Q: The target is a Rhizobium peptidoglycan hydrolase-like protein with a peptidoglycan-binding domain.

Target sequence: MTLDESNQIIVNAFKNNKFGVSPTSTRGAVQNFSKKHGLEGAEFTEALASAIASGLIAPMADSALTIRNAGRAMLPAR

Starting nanobody: QVQLQESGGGLVQAGGSLRLSCAVSGSFSSLNILGWYRQAPGKQREFVASINSGGSTKYRDSVKGRFTISRDNAKNTVYLQMNSLKPEDTAVYYCNAFRISGYNGADDRLYWGQGTQVTVSS

This is the structural model for those sequences.
């Protein structure tokens, strides 16, 4: 799995079928979503680090994660 | 706590080589991913290379075959060997490290160094 593909999975964890995009999530929810899409273990850790370092998502207090504009741009329009 | 300090940057002619070093103080063994990012003036920071605790590496496509990331666990140091340098490699290079906590993410940490300038003249 390429880093671009795994970063897409991370960002896809913020999709919300009813409202388009959830602006925040948790590490646990992102990790569970990623596992369902074949992204786990060391590859998940690499993807999470890359998504944060590249500004697609950002950590918030108390382990929450927020999606940034660069990450929103990777999600399709409705 | 973890601190990262880069060294080895400088001015080099196109086609030349540089080796960047990133000295890690603190809990080196707890770091899951170590890596290099770069940022050129007016551009967003971009991924260059990473290495995990098991030694598996990833590279940006534009540097594959020219750059090599490595780690020396005895010296708590990460290296980036940069060969066949091009003017488009000119940037500030940042070392980073990521620690993932085991359970709920409360202690997940991304650490950055202060950066080292690499300038490649044509």
């Amino acid at each position: 799995m390429t880093l671009d593909e795994s970063n897409q999975i991370i960002v896809n964890a913020f999709k919300n079928n009813k409202f388009g995009v959830s602006p925040t999530s948790t590490r646990g929810a992102v990790q569970n979503f990623s596992k369902k899409h074949g992204l786990e273990g060391a590859e998940f850790t690499e993807a999470l680090a890359s998504a944060i370092a590249s500004g697609l998502i950002a950590p918030m207090a108390d382990s929450a994660l927020t999606i940034r504009n660069a990450g929103r741009a990777m999600l399709p329009a409705r | 706590q973890v601190q990262l300090q880069e060294s080895g940057g400088g001015l080099v002619q196109a086609g030349g080589s540089l080796r960047l070093s990133c000295a890690v103080s603190g809990s080196f063994s707890s770091l899951n991913i170590l890596g290099w990012y770069r940022q050129a003036p007016g551009k967003q920071r971009e991924f260059v290379a990473s290495i995990n605790s098991g030694g598996s590496t990833k590279y940006r496509d534009s540097v594959k075959g020219r750059f090599t990331i490595s780690r020396d666990n005895a010296k708590n140091t990460v290296y980036l060997q940069m060969n066949s340098l091009k003017p488009e490699d000119t940037a500030v290079y940042y070392c980073n490290a990521f620690r993932i906590s085991g359970y709920n993410g409360a202690d997940d940490r991304l650490y950055w160094g202060q950066g080292t300038q690499v300038t490649v003249s044509s």

All structures and binding outcomes here are computed predictions, not assay results.

With each chain numbered sequentially, what's the binding outcome of the binder mutations I33→V/F98→A?

A: A predicted improvement, making this variant the running best. In CDR3, F98 rests against target T45, L48, A49 and I52, whereas alanine only grazes A49. In CDR1, V33 keeps isoleucine's contacts with target T45 and E46 and adds A49, which binder I100 now reaches too. Smaller side chains may let this target helix settle closer, though neither mutation can be credited alone.

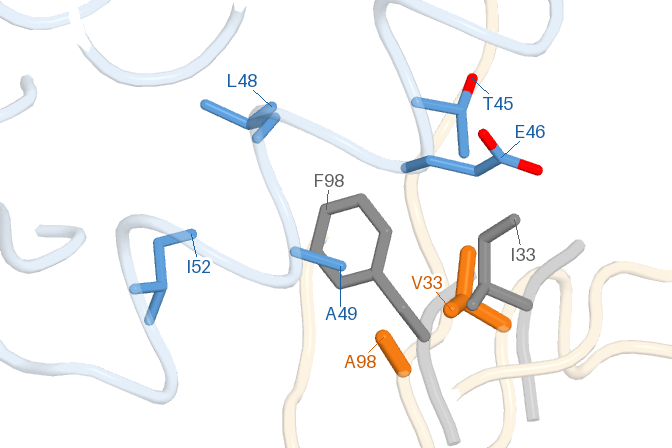
I33→V/F98→A beside target T45, E46, L48, A49 and I52, with old side chains gray, new ones orange and target residues blue. Here and below, any dashes link polar atoms that lie close in one sampled model; the description keeps to bonds found in a majority of the models.

Q: Can L110→F be regarded as beneficial for engaging the target?

A: Yes, it is predicted to be beneficial, and it joins the running best. This CDR3 leucine contacts target I52 and A53; phenylalanine keeps I52 and trades A53 for P59. The broader ring probably suits the nonpolar surface formed by isoleucine and proline.

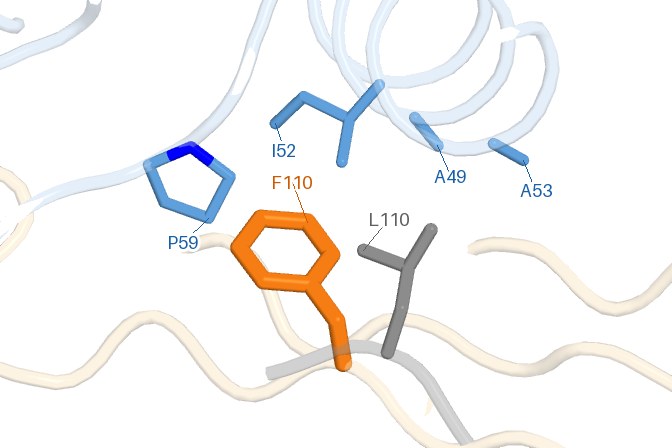
L110→F with target I52, A53 and P59.

Q: My colleague wonders whether G105→L binds more poorly or more strongly than the running best. Which is it?

A: Far more poorly, by prediction. The CDR3 glycine only skims target R27 and S63, while leucine lies against both, plus P59 and L65. The added contacts don't explain the loss; the loop may need glycine's backbone freedom.

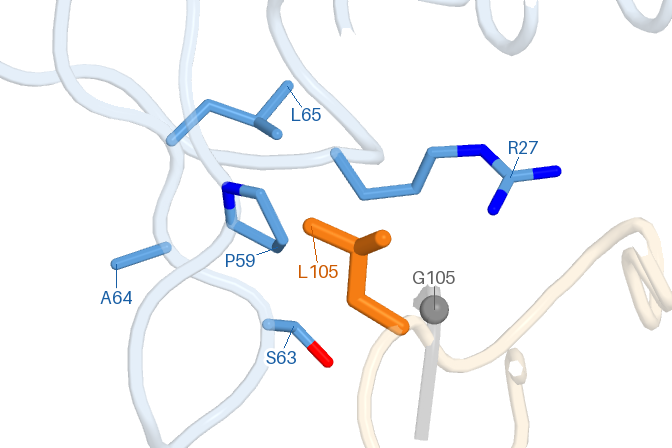
G105→L with target R27, P59, S63 and L65.

Q: D108→P: good idea or bad idea for binding?

A: Bad idea; predicted binding drops sharply. In CDR3, D108 forms a salt bridge with target R27. Proline meets target A49 and I52 instead, the pose shifts, and binder K58 switches its salt bridge from target E46 to E43. Nonpolar contact apparently cannot replace the charge pair.

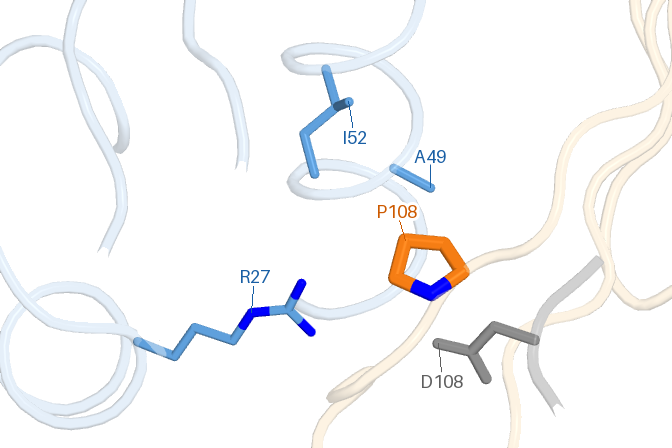
D108→P with target R27, A49 and I52, the old binder laid onto the new pose.

Q: What's the binding outcome of Y103→A/G105→D?

A: A predicted reduction. The CDR3 tyrosine leans on target Q31, while alanine merely brushes R27. Aspartate at binder position 105 hardly reaches target S63. Losing the ring, the flexible glycine or both could be responsible.

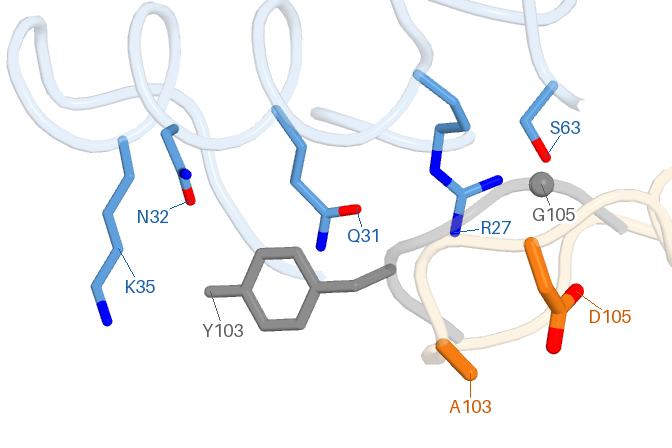
Y103→A/G105→D with target R27, Q31 and S63.

Q: Can K58→R/F110→L be regarded as beneficial?

A: No, it is predicted to be detrimental. In CDR2, arginine keeps lysine's contact with target L3 and salt bridge to E46, adding a bridge to E43 and a hydrogen bond to the M1 backbone. Binder L110 gives up target P59 for A53. That reverses an earlier gain, which may outweigh anything arginine offers.

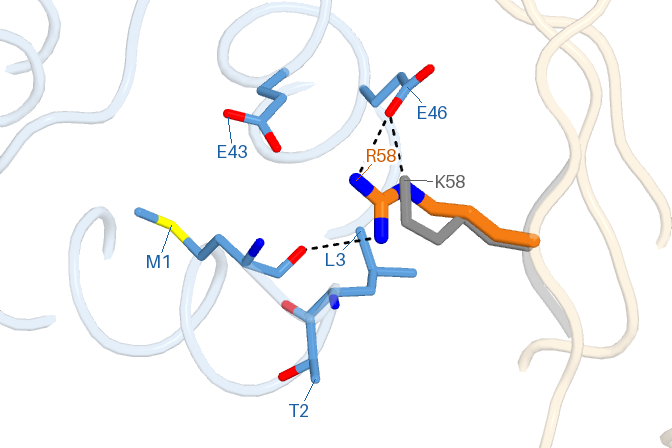
K58→R with target M1, L3, E43 and E46.

Q: In your opinion, does G105→Y/F110→M bind more strongly or more poorly than the running best?

A: It is expected to bind more poorly. Tyrosine presses on target R27 and S63, which glycine only skims. Methionine contacts target A49, I52 and A53 but misses the P59 that phenylalanine reaches. Either a less flexible loop or the missing ring at 110 could account for it.

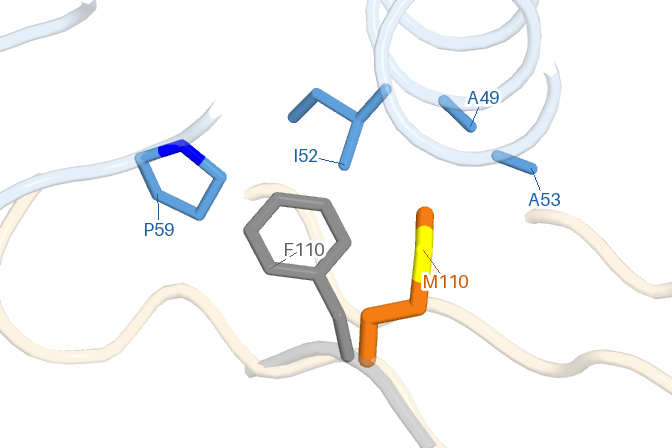
F110→M with target A49, I52, A53 and P59.

Q: G105→W/D108→Y: good idea or bad idea?

A: Bad idea; computed binding falls steeply. The variant cannot be placed reliably on the target, so its contacts are unknown. It replaces both the glycine and the charged partner of target R27 with bulky rings, which the loop plausibly cannot accommodate.

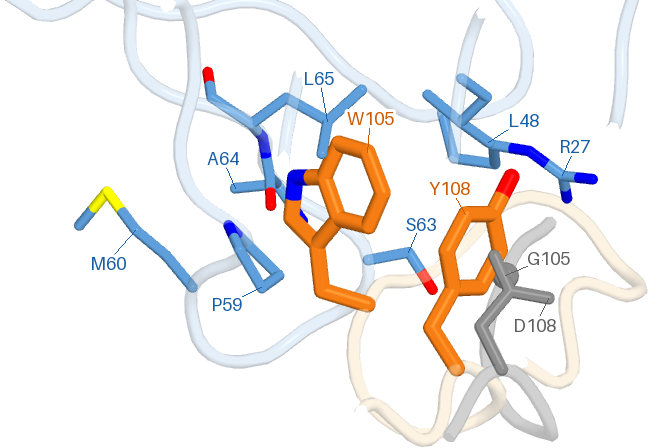
G105→W/D108→Y laid onto the earlier design's pose, with target R27, L48, P59 and S63.

Q: What's the binding outcome of D108→Y alone?

A: A large predicted reduction. The salt bridge to target R27 gives way to tyrosine lying against L48 and A49. Binder I100 loses target L48, and binder K58 swaps target E46 for E43. As with proline, removing the charge seems to unsettle the wider interface.

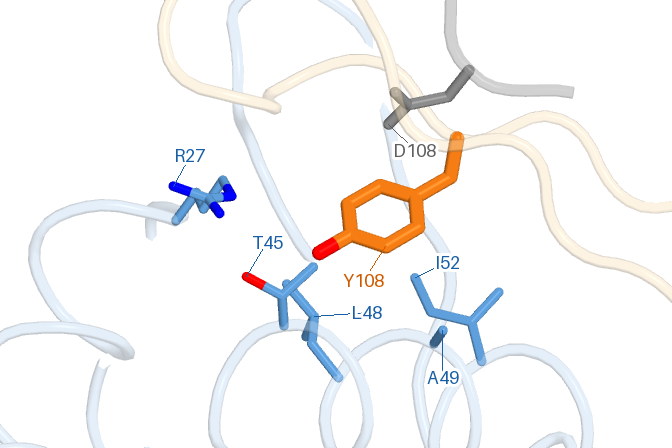
D108→Y with target R27, L48 and A49, the old binder laid onto the new pose.

Q: Can N96→M/G105→Q be considered beneficial?

A: No, it is strongly detrimental in the prediction. At CDR3 position 96, asparagine grazes target A53, and methionine only grazes A49 and A53. Glutamine goes beyond glycine's faint contacts, meeting target S63 and hydrogen bonding to the backbone of M60 and A64. Yet binder I100 loses target L48 and binder F110 loses target P59, perhaps more valuable contacts.

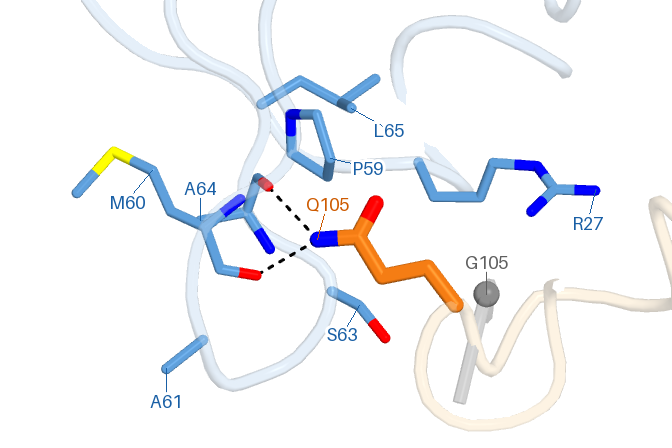
G105→Q with target M60, S63 and A64.

Q: My colleague asks how N96→W/Y103→I compares with the running best. What is your view?

A: Its predicted binding is weaker. Tryptophan covers target A49, S50 and A53, where asparagine scarcely reaches A53. Isoleucine, however, keeps only a trace of tyrosine's contact with target Q31, and binder F110 leaves target P59. Those losses may outweigh the new packing.

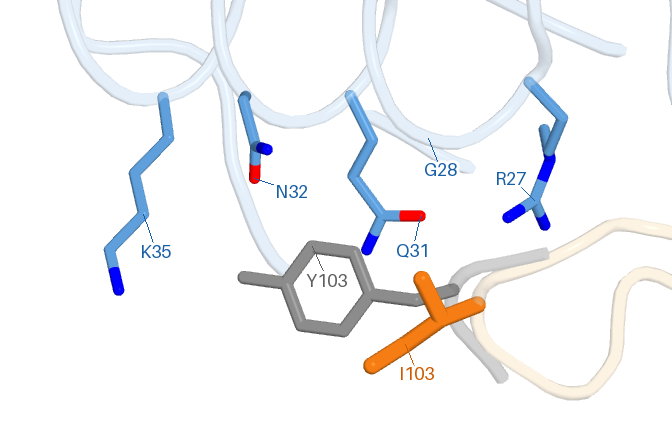
Y103→I with target R27, Q31 and N32.

Q: S56→T/S101→P: good idea or bad idea?

A: Good idea; predicted affinity rises, and both mutations enter the running best. In CDR2, threonine just brushes target E46, as serine does. In CDR3, S101 skims target R27, while proline has no lasting contact. Nearby, binder A106 gains a backbone hydrogen bond to target S63. Proline may steady a useful loop shape, but the two mutations' effects cannot be separated.

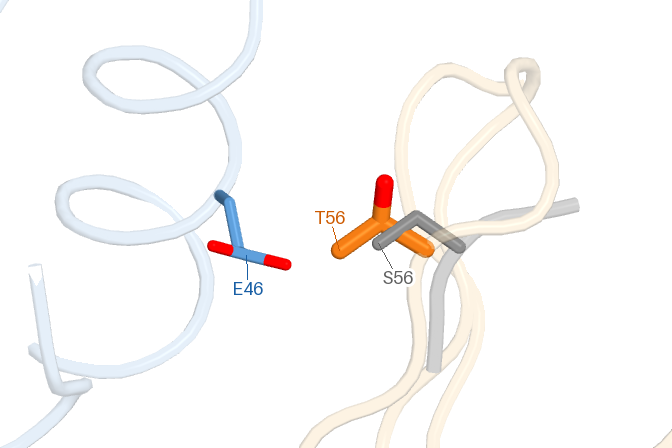
S56→T with target E46.

Q: What's the binding outcome of D108→Y on this new running best?

A: Again a large predicted reduction. This time tyrosine hydrogen bonds to target R27 and rests on I52 and P59, but the salt bridge is gone, as is binder G102's backbone hydrogen bond to that arginine. A neutral hydrogen bond appears to be a poor substitute for the carboxylate.

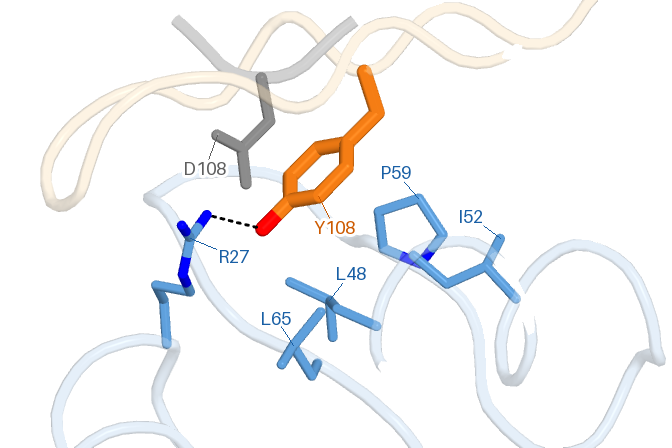
D108→Y with target R27, I52 and P59.

Q: Can Y103→L/D108→F be regarded as beneficial?

A: No, it is predicted to be highly detrimental. In the running best, binder Y103 lies against target G28 and Q31 and hydrogen bonds to target R27, G28 and N32. Leucine only packs against R27. Phenylalanine contacts target R27 and L48 without aspartate's salt bridge. Stripping polar partners from this helix likely explains the drop.

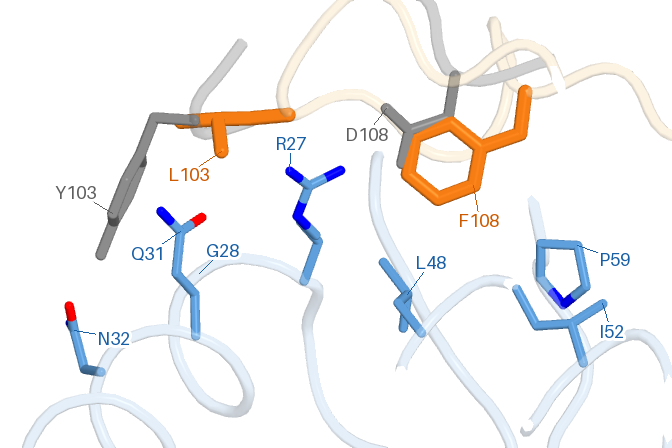
Y103→L/D108→F with target R27, G28, Q31, N32 and L48.

Q: Would you say Y103→H/G105→Q binds more poorly or more strongly than the running best?

A: More poorly, as modelled. Histidine makes no persistent target contact, so tyrosine's network disappears. Glutamine turns glycine's light touch on target R27 and S63 into packing and hydrogen bonds to the R27 backbone, apparently without compensating.

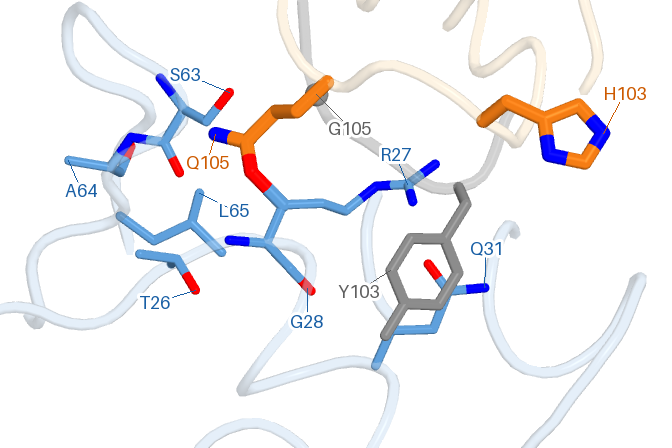
Y103→H/G105→Q with target R27, G28, Q31 and S63.

Q: Y103→N/G105→I: good idea or bad idea?

A: Bad idea; predicted binding drops a long way. Asparagine is polar but holds none of tyrosine's contacts, perhaps for lack of reach. Isoleucine sits more firmly on target R27 and S63 than glycine does, but its branched side chain may restrict the loop.

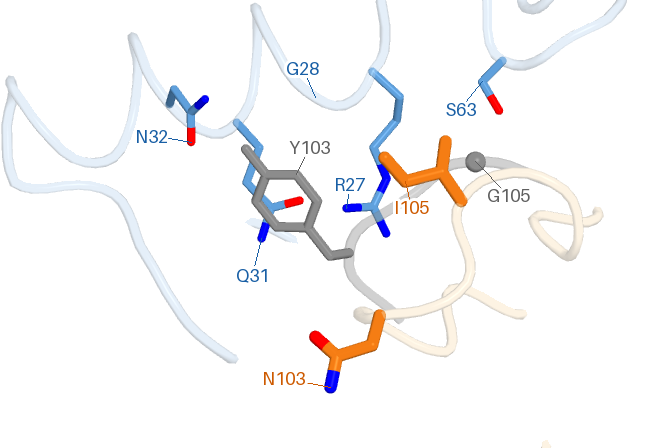
Y103→N/G105→I with target R27, Q31, N32 and S63.

Q: What's the binding outcome of I100→P?

A: A large predicted reduction. This CDR3 isoleucine nestles against target T45 and L48, and with proline no dependable pose emerges. Proline removes the branched nonpolar side chain and constrains the backbone, and either could disrupt the fit.

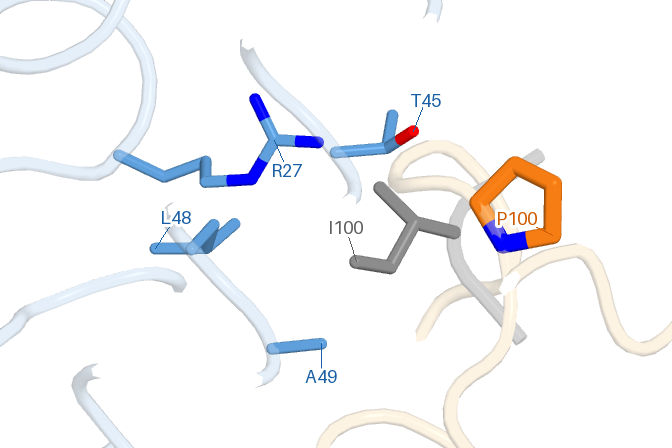
I100→P laid onto the earlier design's pose, with target T45 and L48.

Q: Can A98→V/Y103→W be considered beneficial?

A: No, its predicted binding is far weaker. Valine presses on target A49, which alanine only grazes. Tryptophan keeps tyrosine's packing on target G28 and Q31 and its backbone hydrogen bond to R27, but loses the hydrogen bonds to target G28 and N32. Crowding at 98 or the missing hydroxyl at 103 could be the cause.

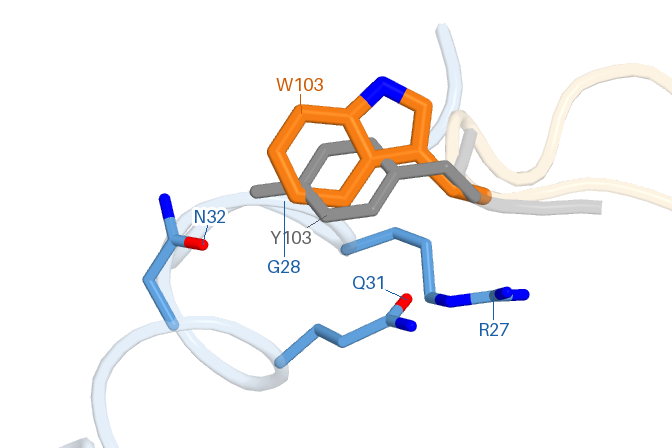
Y103→W with target R27, G28, Q31 and N32.

Q: My colleague wonders how N96→T binds compared with the running best. What do you think?

A: It is predicted to bind more poorly. Asparagine only brushes target A53, and threonine has no stable contact. Further along the loop, binder Y103 loses its hydrogen bonds to target R27 and G28 and its packing on G28, suggesting that N96 supports CDR3 indirectly.

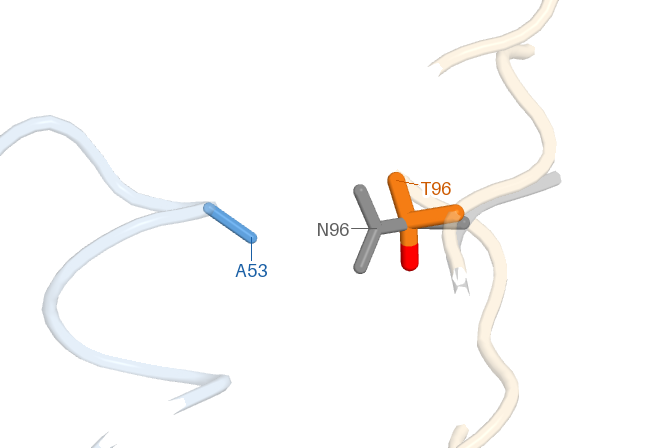
N96→T with target A53.

Q: Which design is best overall?

A: The one carrying I33→V/S56→T/F98→A/S101→P/L110→F. It is predicted to bind far better than the start, with a confidently modelled interface.

Final sequence: QVQLQESGGGLVQAGGSLRLSCAVSGSFSSLNVLGWYRQAPGKQREFVASINSGGTTKYRDSVKGRFTISRDNAKNTVYLQMNSLKPEDTAVYYCNAARIPGYNGADDRFYWGQGTQVTVSS

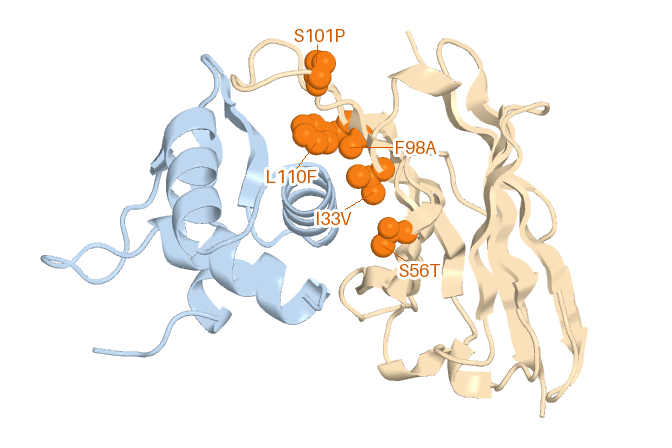
The final complex, with the target pale blue, the binder pale orange and side chains that differ from the start as orange spheres.

Q: What does this target want from a binder?

A: The predictions favor nonpolar packing along the target helix from T45 to A53. Binder V33 meets target E46 and A49, I100 meets T45 and L48, and framework Y37 and W112 meet A53. A small alanine at binder position 98 fits this arrangement, and an aromatic ring at 110 spans target I52 and P59. Binder F47 adds contact with target L3.

Around that surface, they favor specific polar partners: a negative charge at binder position 108 for target R27, a positive one at 58 for target E46, and tyrosine at 103, offering both a ring and hydrogen bonds to target G28, Q31 and N32. The CDR3 backbone also hydrogen bonds to target R27 and S63, in a shape that binder N96, P101 and G105 may support.

They disfavor removing the charge at 108, putting proline at 100, or replacing N96, Y103 or G105, although Y103 is only ever changed alongside another residue. Extra contacts from larger side chains bring no predicted benefit when they come at the expense of the glycine or the salt bridge to target R27.